A binder for this site on an RCK C-terminal domain-containing protein from a Clostridiales bacterium faces two kinds of chemistry at once. The target's strands display leucine, valine and isoleucine, oily side chains that shed water when covered. Beside them runs a loop rich in serine, glutamate and lysine, whose polar groups need new partners if their water is taken away.

The target sequence is MKNNKKAEEESESSGKIIIEVPVCADSQIDNKMLKDIKLPENCLVVSIKRGNKEIIPRGNVLIKSGDILILLVNEKEEALMKERLLNMTGKPII

The binder, a nanobody of 114 residues, starts as QVQLVESGGGLVQVGGSLRLSCVVSGSVSSLLVMGWYRQAPGKRREMVADILIGGQTLYAGSVKGRFTISRDNAKKTSYLQMNNVKPEDTGVYYCRLLGSGRYWGQGTQVTVSS

Predicted structure:
């Protein structure tokens, strides 16, 4: 890219990406501590959005409906990971 | 505009040490994951290390125990401390940022000489 050292947004990556997954009321993970949730092996919670706050994920953090989980996954597994995570968090029709 | 500027690359002897820095400038809402990738000639770019906003780190197996990633959130900077370097560590090292978007730096050359 010619625009100096400006970071260039990549159209495709063979690395890791961020996905966002909302937590629905009465989902499997609603009102459970993060440490008690069995997440797929190849994903990590980077942060949790709750309203305007960004919560650093620790094992004793209680997950609540309305939270947005910010997860790091392999790009090659994005579709599969989204499907698995949505099954756990409940599936909003939006 | 978001810019990632790597520095600290150069020539280092086998068994030596080198510290890379990456400064993020511009408007970015959150620095969720800062990382380092590398590319040797004729090879694909590979992950070296990531550090998450909460401080958790990930390393490629080939560098674990030798390299340390860290970040200074006040300076919007990540660091890669490379110790006990090997010839296979030679390559172009790229800073990476995951946040509201996905960004790469322009790269800094590291050459390990015997």
């Amino acid at each position: 890219m010619k625009n100096n050292k400006k970071a260039e947004e990549e159209s495709e990556s063979s690395g890791k990406i961020i996905i966002e997954v909302p937590v629905c009321a009465d989902s499997q993970i609603d009102n459970k501590m993060l440490k008690d949730i069995k997440l797929p092996e190849n994903c990590l919670v980077v942060s949790i959005k709750r309203g305007n706050k960004e919560i650093i994920p620790r094992g004793n953090v209680l997950i609540k409906s309305g939270d947005i989980l910010i997860l790091l996954v392999n790009e090659k597994e994005e579709a599969l990971m989204k499907e698995r995570l949505l099954n756990m968090t409940g599936k909003p029709i939006i | 505009q978001v810019q990632l500027v790597e520095s600290g690359g150069g020539l280092v002897q086998v068994g030596g040490s080198l510290r890379l820095s990456c400064v993020v400038s511009g408007s970015v809402s959150s620095l969720l994951v800062m990382g380092w990738y590398r590319q040797a000639p004729g090879k694909r770019r590979e992950m070296v290390a990531d550090i998450l906003i909460g401080g958790q780190t990930l390393y490629a197996g080939s560098v674990k125990g030798r390299f340390t990633i860290s970040r200074d959130n006040a300076k919007k900077t990540s660091y890669l401390q490379m110790n006990n370097v090997k010839p296979e560590d030679t390559g172009v090292y790229y800073c990476r940022l995951l946040g509201s978007g996905r960004y790469w730096g322009q790269g800094t050359q590291v050459t390990v000489s015997s």

All structures and outcomes here are a structural model's predictions, plausible but unverified by measurement. Numbering is sequential along each chain and follows no antibody scheme. Each mutant carries replacements in the incumbent, the best binder so far, and is compared with it. CDR1, CDR2 and CDR3 are the binder's recognition loops.

Does changing glutamine 56 to lysine and arginine 96 to histidine enhance predicted binding? Yes, and this mutant becomes the incumbent. In CDR2, Lys56 rests against target Leu44, which glutamine only grazed. In CDR3, His96 gives up arginine's salt bridge to target Glu10 and hydrogen bond to Ser13, and just brushes target Ser14. The binder shifts, its Leu32 reaching target Ile18 and its Asp50 pairing with target Lys16. The new seating may outweigh the lost bonds, though neither replacement can claim the credit alone.

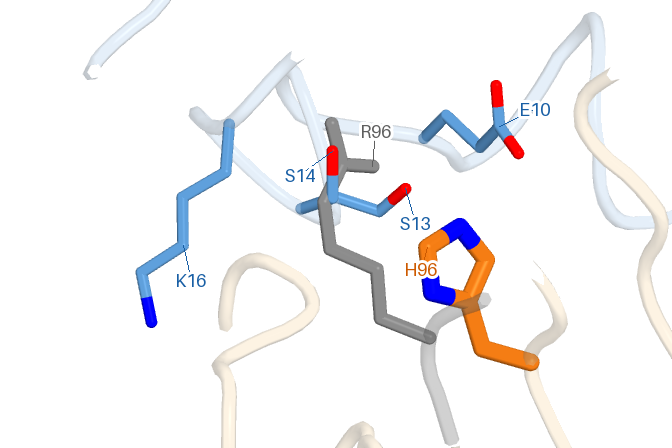
Arginine 96 to histidine near target Glu10, Ser13, Ser14 and Lys16, with the old side chain gray, the new one orange and target residues blue. These views use one predicted model apiece and draw its polar contacts as dashes; the text goes by what most predictions agree on, which may be fewer bonds.

Would serine 30 to arginine be a step backward? No, the prediction is more like standing still, and the incumbent stays. This CDR1 serine hardly reaches target Glu54, whereas arginine forms salt bridges with both Glu54 and Glu20. Such pairs may earn little because water already serves those charges well.

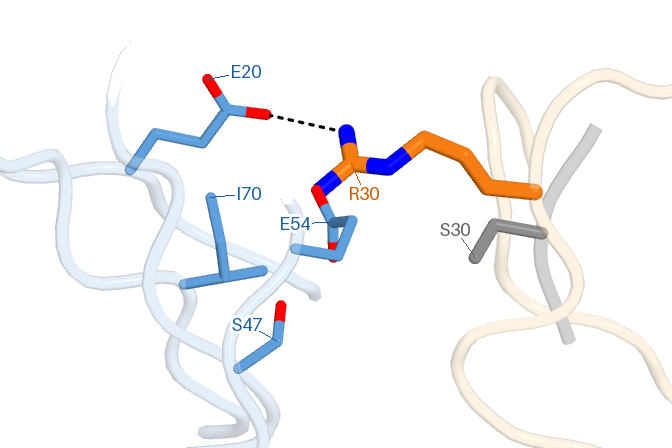
Serine 30 to arginine, with target Glu20, Ser47, Glu54 and Ile70.

With leucine 52 to phenylalanine and leucine 98 to arginine, is predicted affinity lost or gained? It is lost, heavily. Leu52 in CDR2 covered target Val46, and Leu98 in CDR3 covered target Ile18; the mutant has no reliable placement at all. A bulky ring or a charge on this oily surface could each be responsible.

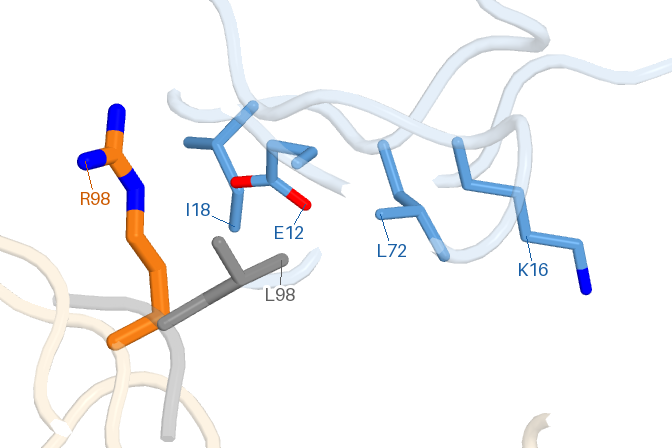
Leucine 98 to arginine, with target Glu12, Lys16, Ile18 and Leu72.

What is the binding outcome of leucine 32 to valine with valine 33 to alanine? A large predicted reduction. In CDR1, Leu32 lay against target Ile18 and Val46, and Val33 against target Leu72. With both shortened, no convincing complex emerges, perhaps because too little hydrocarbon remains to cover the strands.

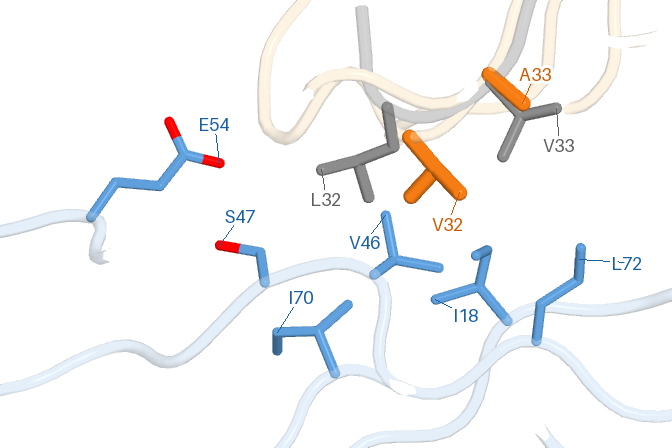
Leucine 32 to valine and valine 33 to alanine, laid onto the earlier pose beside target Ile18, Val46, Ile70 and Leu72.

Is the binder worse after leucine 98 to isoleucine? Yes, it is predicted to bind worse. Isoleucine still touches target Ile18, but the binder shifts, bringing its Trp104 against target Glu10. The two side chains are isomers, so shape is the likely issue: isoleucine branches closer to the backbone.

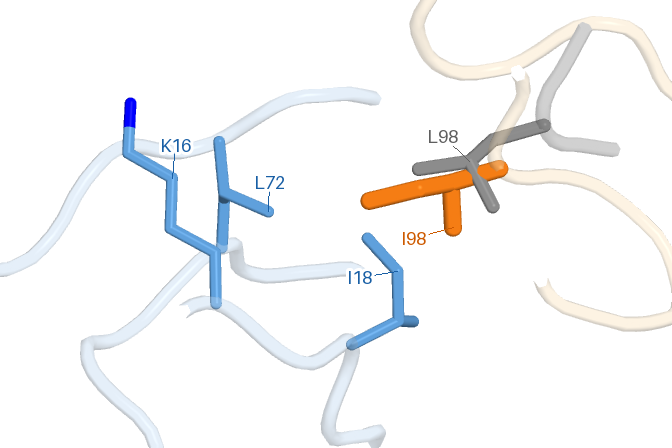
Leucine 98 to isoleucine, with target Lys16, Ile18 and Leu72.

Does arginine 102 to histidine enhance binding? Yes, by prediction, and it joins the incumbent. This CDR3 arginine hydrogen-bonded to target Ser14 and the backbone of Lys16. Histidine nestles against target Ser13 and Ser14, bonding to Ser13 and the backbones of Ser14 and Lys16, while its own backbone bonds to target Ser11. The binder's Arg45 and Trp104 also bond to target Glu12, although Tyr37 loses a hydrogen bond. A compact ring that can donate and accept hydrogen bonds appears to suit this serine-rich loop.

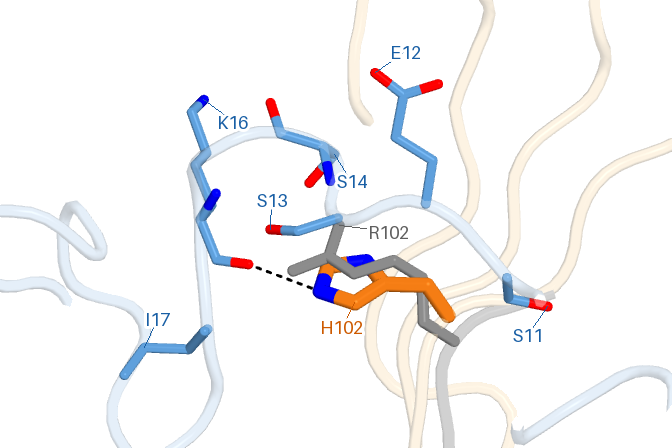
Arginine 102 to histidine, with the old binder laid onto the new pose beside target Ser11, Ser13, Ser14 and Lys16.

Would leucine 52 to isoleucine with leucine 98 to phenylalanine be a step backward? Yes, predicted binding worsens sharply. The leucines sat on target Val46 and on target Ile17 and Ile18, respectively, and the mutant cannot be placed with confidence. Both replacements are hydrophobic, so oiliness alone seems insufficient.

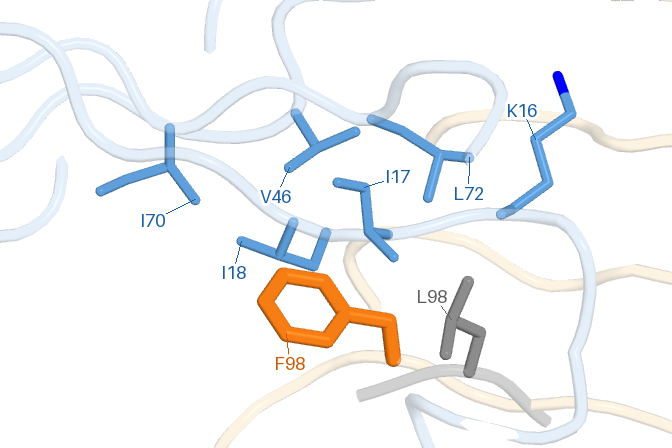
Leucine 98 to phenylalanine, with target Lys16, Ile17, Ile18 and Leu72.

Can you tell whether glycine 99 to serine loses or gains affinity? It is predicted to lose a great deal. Either residue at this CDR3 position only skims target Ile18, but the binder's His102 loses its bonds to target Ser11 and the Ser14 backbone. The effect may travel through the loop's shape; local contacts do not explain its size.

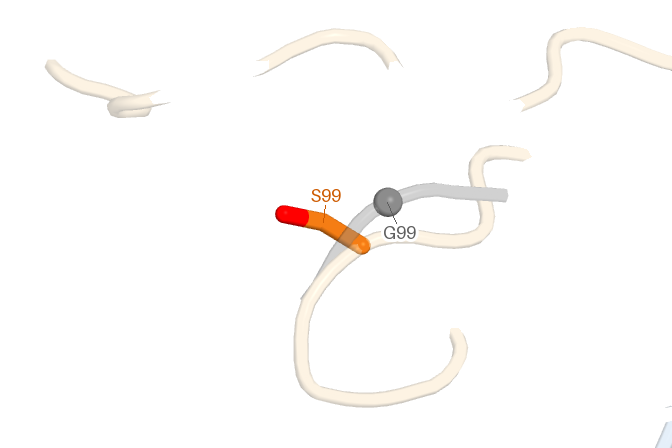
Glycine 99 to serine, with no target residue close enough to be drawn.

What comes of glycine 99 to asparagine with serine 100 to lysine? A predicted improvement, and both pass into the incumbent. Asn99 skims target Ile18 as glycine did, and position 100 has no lasting contact before or after. The binder's Trp104 newly leans on target Glu12. Asparagine tolerates some backbone angles typical of glycine better than serine does, which might reconcile this with the previous mutant, but Lys100 could equally matter.

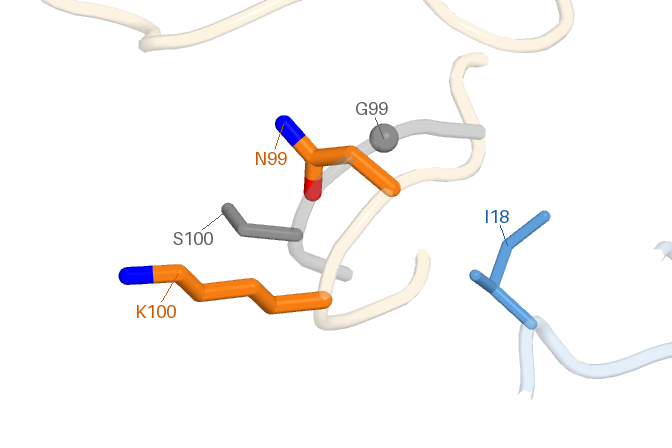
Glycine 99 to asparagine and serine 100 to lysine, with target Ile18.

Is this a worse binder after aspartate 50 to glutamate and histidine 96 to aspartate? Yes, the model expects weaker binding. Glu50 in CDR2 keeps the salt bridge to target Lys16 and also lies along it, but Asp96 loses histidine's contact with target Ser14. The binder shifts, and its His102 lets go of target Ser13. A looser hold on the loop may be the cost.

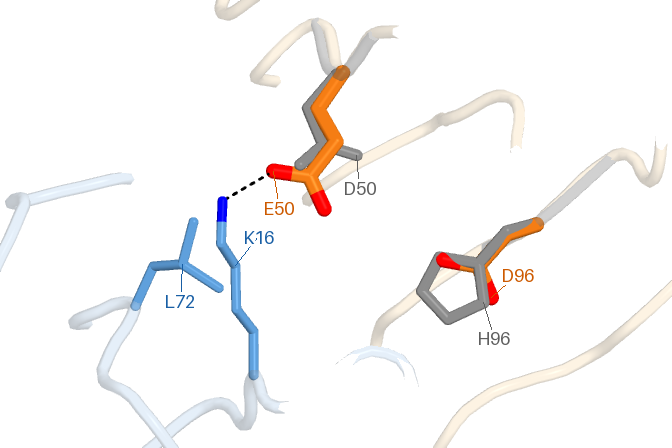
Aspartate 50 to glutamate and histidine 96 to aspartate, with the old binder laid onto the new pose near target Lys16 and Leu72.

Does isoleucine 53 to leucine with leucine 98 to methionine enhance binding? No, it reduces predicted binding. In CDR2, residue 53 leaves target Val46 for Glu54 and Ile56. Met98 keeps leucine's contacts with target Lys16, Ile17 and Ile18 and adds Leu72, yet the binder's His96 and His102 lose contacts with the serine loop. Touching more of the target in one place need not help overall.

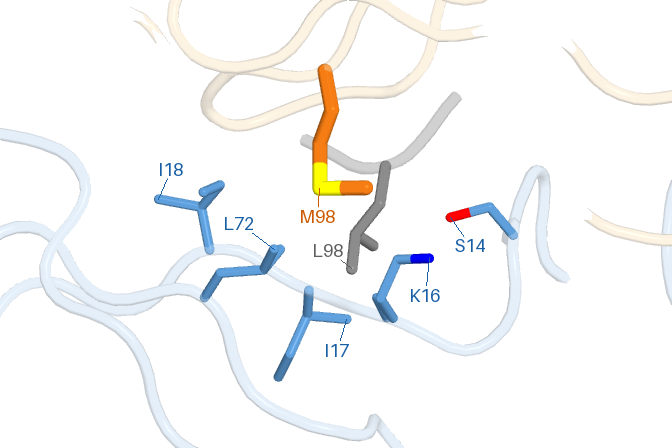
Leucine 98 to methionine, with target Lys16, Ile17, Ile18 and Leu72.

Would leucine 52 to glycine with leucine 58 to tryptophan set the binder back? Yes, a long way in the prediction. Glycine abandons target Leu44 and Val46, and the neighboring binder residue Ile53 also loses Val46. Trp58 in CDR2 keeps target Leu44 and spreads onto Asn42 and Cys43, but this apparently cannot make up for the uncovered hydrophobic surface.

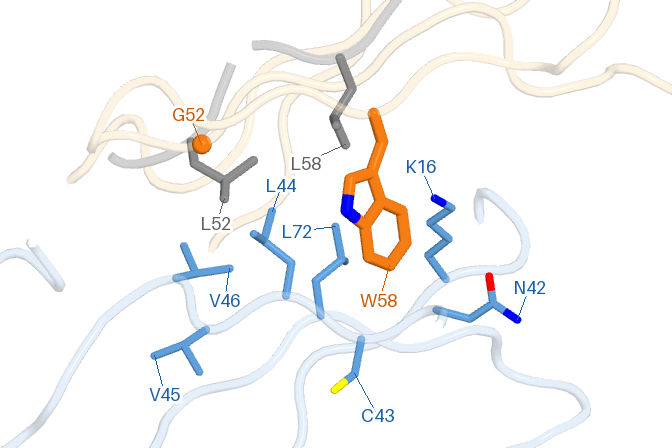
Leucine 58 to tryptophan and leucine 52 to glycine, with target Asn42, Cys43, Leu44 and Val46.

Does valine 33 to glycine lose or gain affinity? The predicted loss is large. Valine spanned target Val46 and Leu72, and without it no dependable pose is found. This lone replacement suggests that the side chain fills an important space, steadies CDR1, or both.

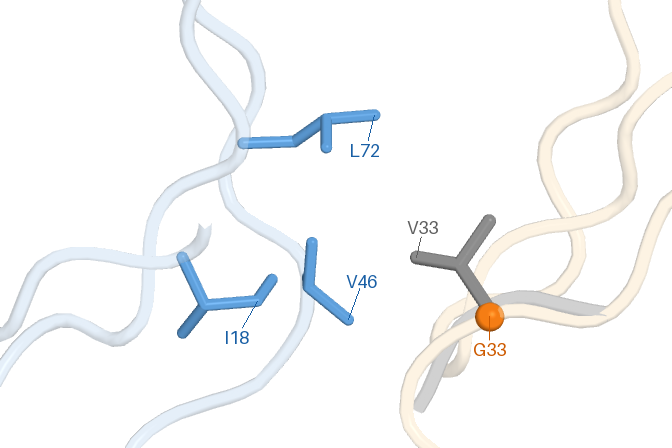
Valine 33 to glycine, laid onto the earlier pose beside target Ile18, Val46 and Leu72.

What is the outcome of isoleucine 53 to valine with histidine 96 to threonine? A reduction in predicted binding. Val53 still meets target Val46, but Thr96 loses target Ser14, and the binder's His102 parts from target Ser13, as it did with Asp96. His96 may therefore help organize the loop contacts. Binder Val33 also leaves target Leu72, and a new salt bridge from binder Lys100 to target Glu20 does not rescue the mutant.

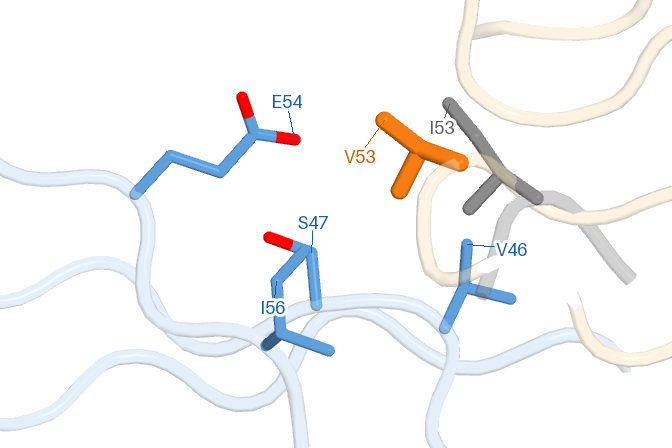
Isoleucine 53 to valine, with target Val46, Ser47, Glu54 and Ile56.

Is binding worse after serine 30 to aspartate and tyrosine 103 to aspartate? Yes, as modelled. In the present incumbent, Ser30 hydrogen-bonds to target Glu54; aspartate puts a negative charge beside that acid, probably repelling it. Position 103 in CDR3 makes no steady contact either way, but its binder neighbors His102 and Trp104 lose hydrogen bonds to the target's loop, so both replacements remain suspects.

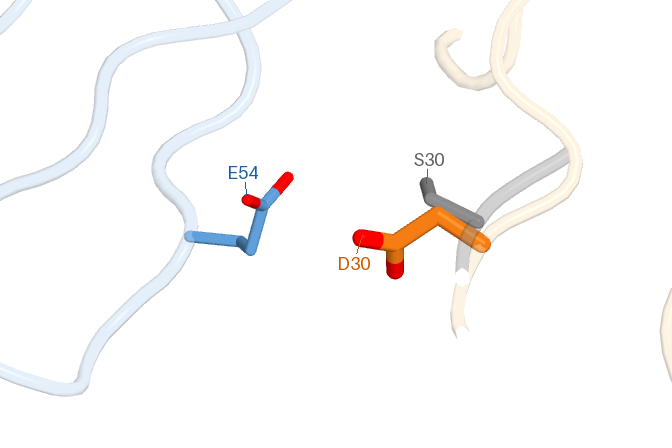
Serine 30 to aspartate, with target Glu54.

Does leucine 32 to tyrosine with leucine 52 to isoleucine enhance binding? No, predicted binding falls. Tyr32 retains target Ile18, Val46 and Ile70, reaches Ser47 and hydrogen-bonds to Glu54, while Ile52 retains target Leu44 and Val46. However, the binder shifts: its Val33 and Ile53 come off target Val46, and its Leu58 off target Leu44. The new shapes seem to fit at their neighbors' expense.

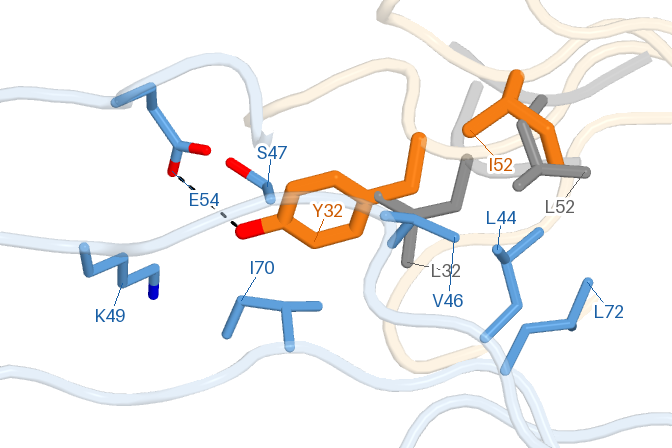
Leucine 32 to tyrosine and leucine 52 to isoleucine, with target Leu44, Val46, Glu54 and Ile70.

Would leucine 32 to tyrosine with leucine 98 to lysine be a step backward? Yes, a large predicted one. Both leucines helped cover target Ile18, and the mutant has no trustworthy pose. Since Tyr32 allowed a pose in the previous mutant, suspicion falls on Lys98, whose charge would face hydrophobic residues and target Lys16.

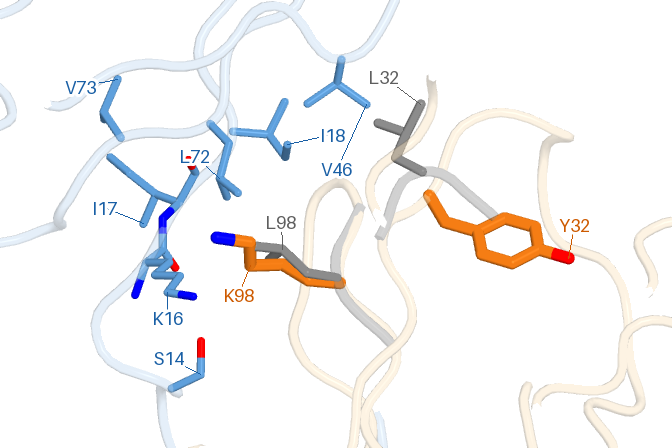
Leucine 98 to lysine and leucine 32 to tyrosine, laid onto the earlier pose beside target Lys16, Ile17, Ile18 and Val46.

Which way does affinity move with valine 33 to isoleucine? Downward, in the model. Isoleucine keeps target Val46 and Leu72, but the binder's Ile53, Leu58 and His96 lose target Val46, Leu44 and Ser14, respectively. One extra carbon may prop the surfaces apart. Taken with the glycine mutant, this suggests a space sized for valine.

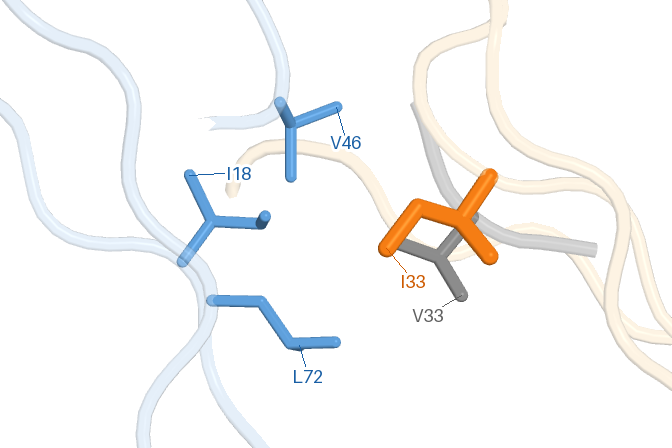
Valine 33 to isoleucine, with target Ile18, Val46 and Leu72.

What follows from isoleucine 53 to methionine with glycine 54 to glutamate? A steep predicted reduction. Met53 trades target Val46 for Ile56, and Glu54 in the binder's CDR2 meets target Pro57, where glycine only grazed target Ile56. Both binder histidines lose contacts with target Ser14. Uncovering Val46 or losing glycine's flexibility could be to blame.

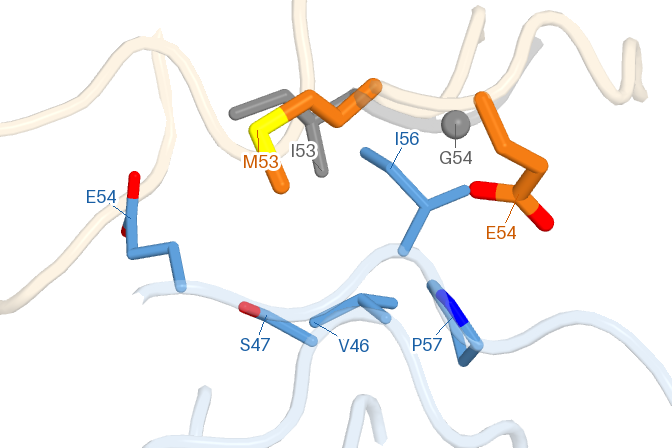
Isoleucine 53 to methionine and glycine 54 to glutamate, with target Val46, Ile56 and Pro57.

The best design overall carries Lys56, His96, Asn99, Lys100 and His102. It is predicted to bind far better than the starting nanobody, with a confidently modelled interface.

Its sequence is QVQLVESGGGLVQVGGSLRLSCVVSGSVSSLLVMGWYRQAPGKRREMVADILIGGKTLYAGSVKGRFTISRDNAKKTSYLQMNNVKPEDTGVYYCHLLNKGHYWGQGTQVTVSS

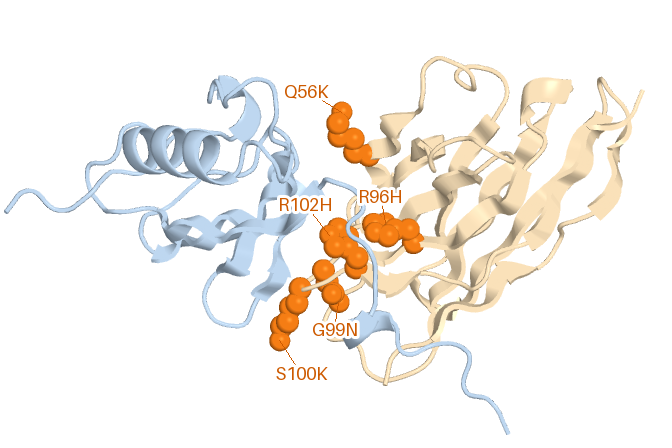
The whole final complex, with the target pale blue, the binder pale orange and the side chains that differ from the start as orange spheres.

On the target's strands, the predictions favor closely fitted aliphatic side chains. Binder Leu32, Val33 and Leu98 cover target Ile18, Val46, Ile70 and Leu72, while binder Leu52, Ile53 and Leu58, helped by Lys56, cover target Leu44 and Val46. The evidence is clearest for valine at 33 and leucine at 98, where replacements were tested alone.

Around that patch, the predictions favor polar partners: binder His102 for the target's serine loop, supported by His96 and Trp104, Arg45 for target Glu12, and Asp50 for target Lys16. Asn99 with Lys100 is favored as a pair, despite scant direct contact. They argue against shrinking, enlarging or charging the hydrophobic core, against serine at binder position 99, and, less firmly, against an acid beside target Glu54. Above all, they favor designs that hold the strands and the loop together, since a new contact in one place often comes with losses in another.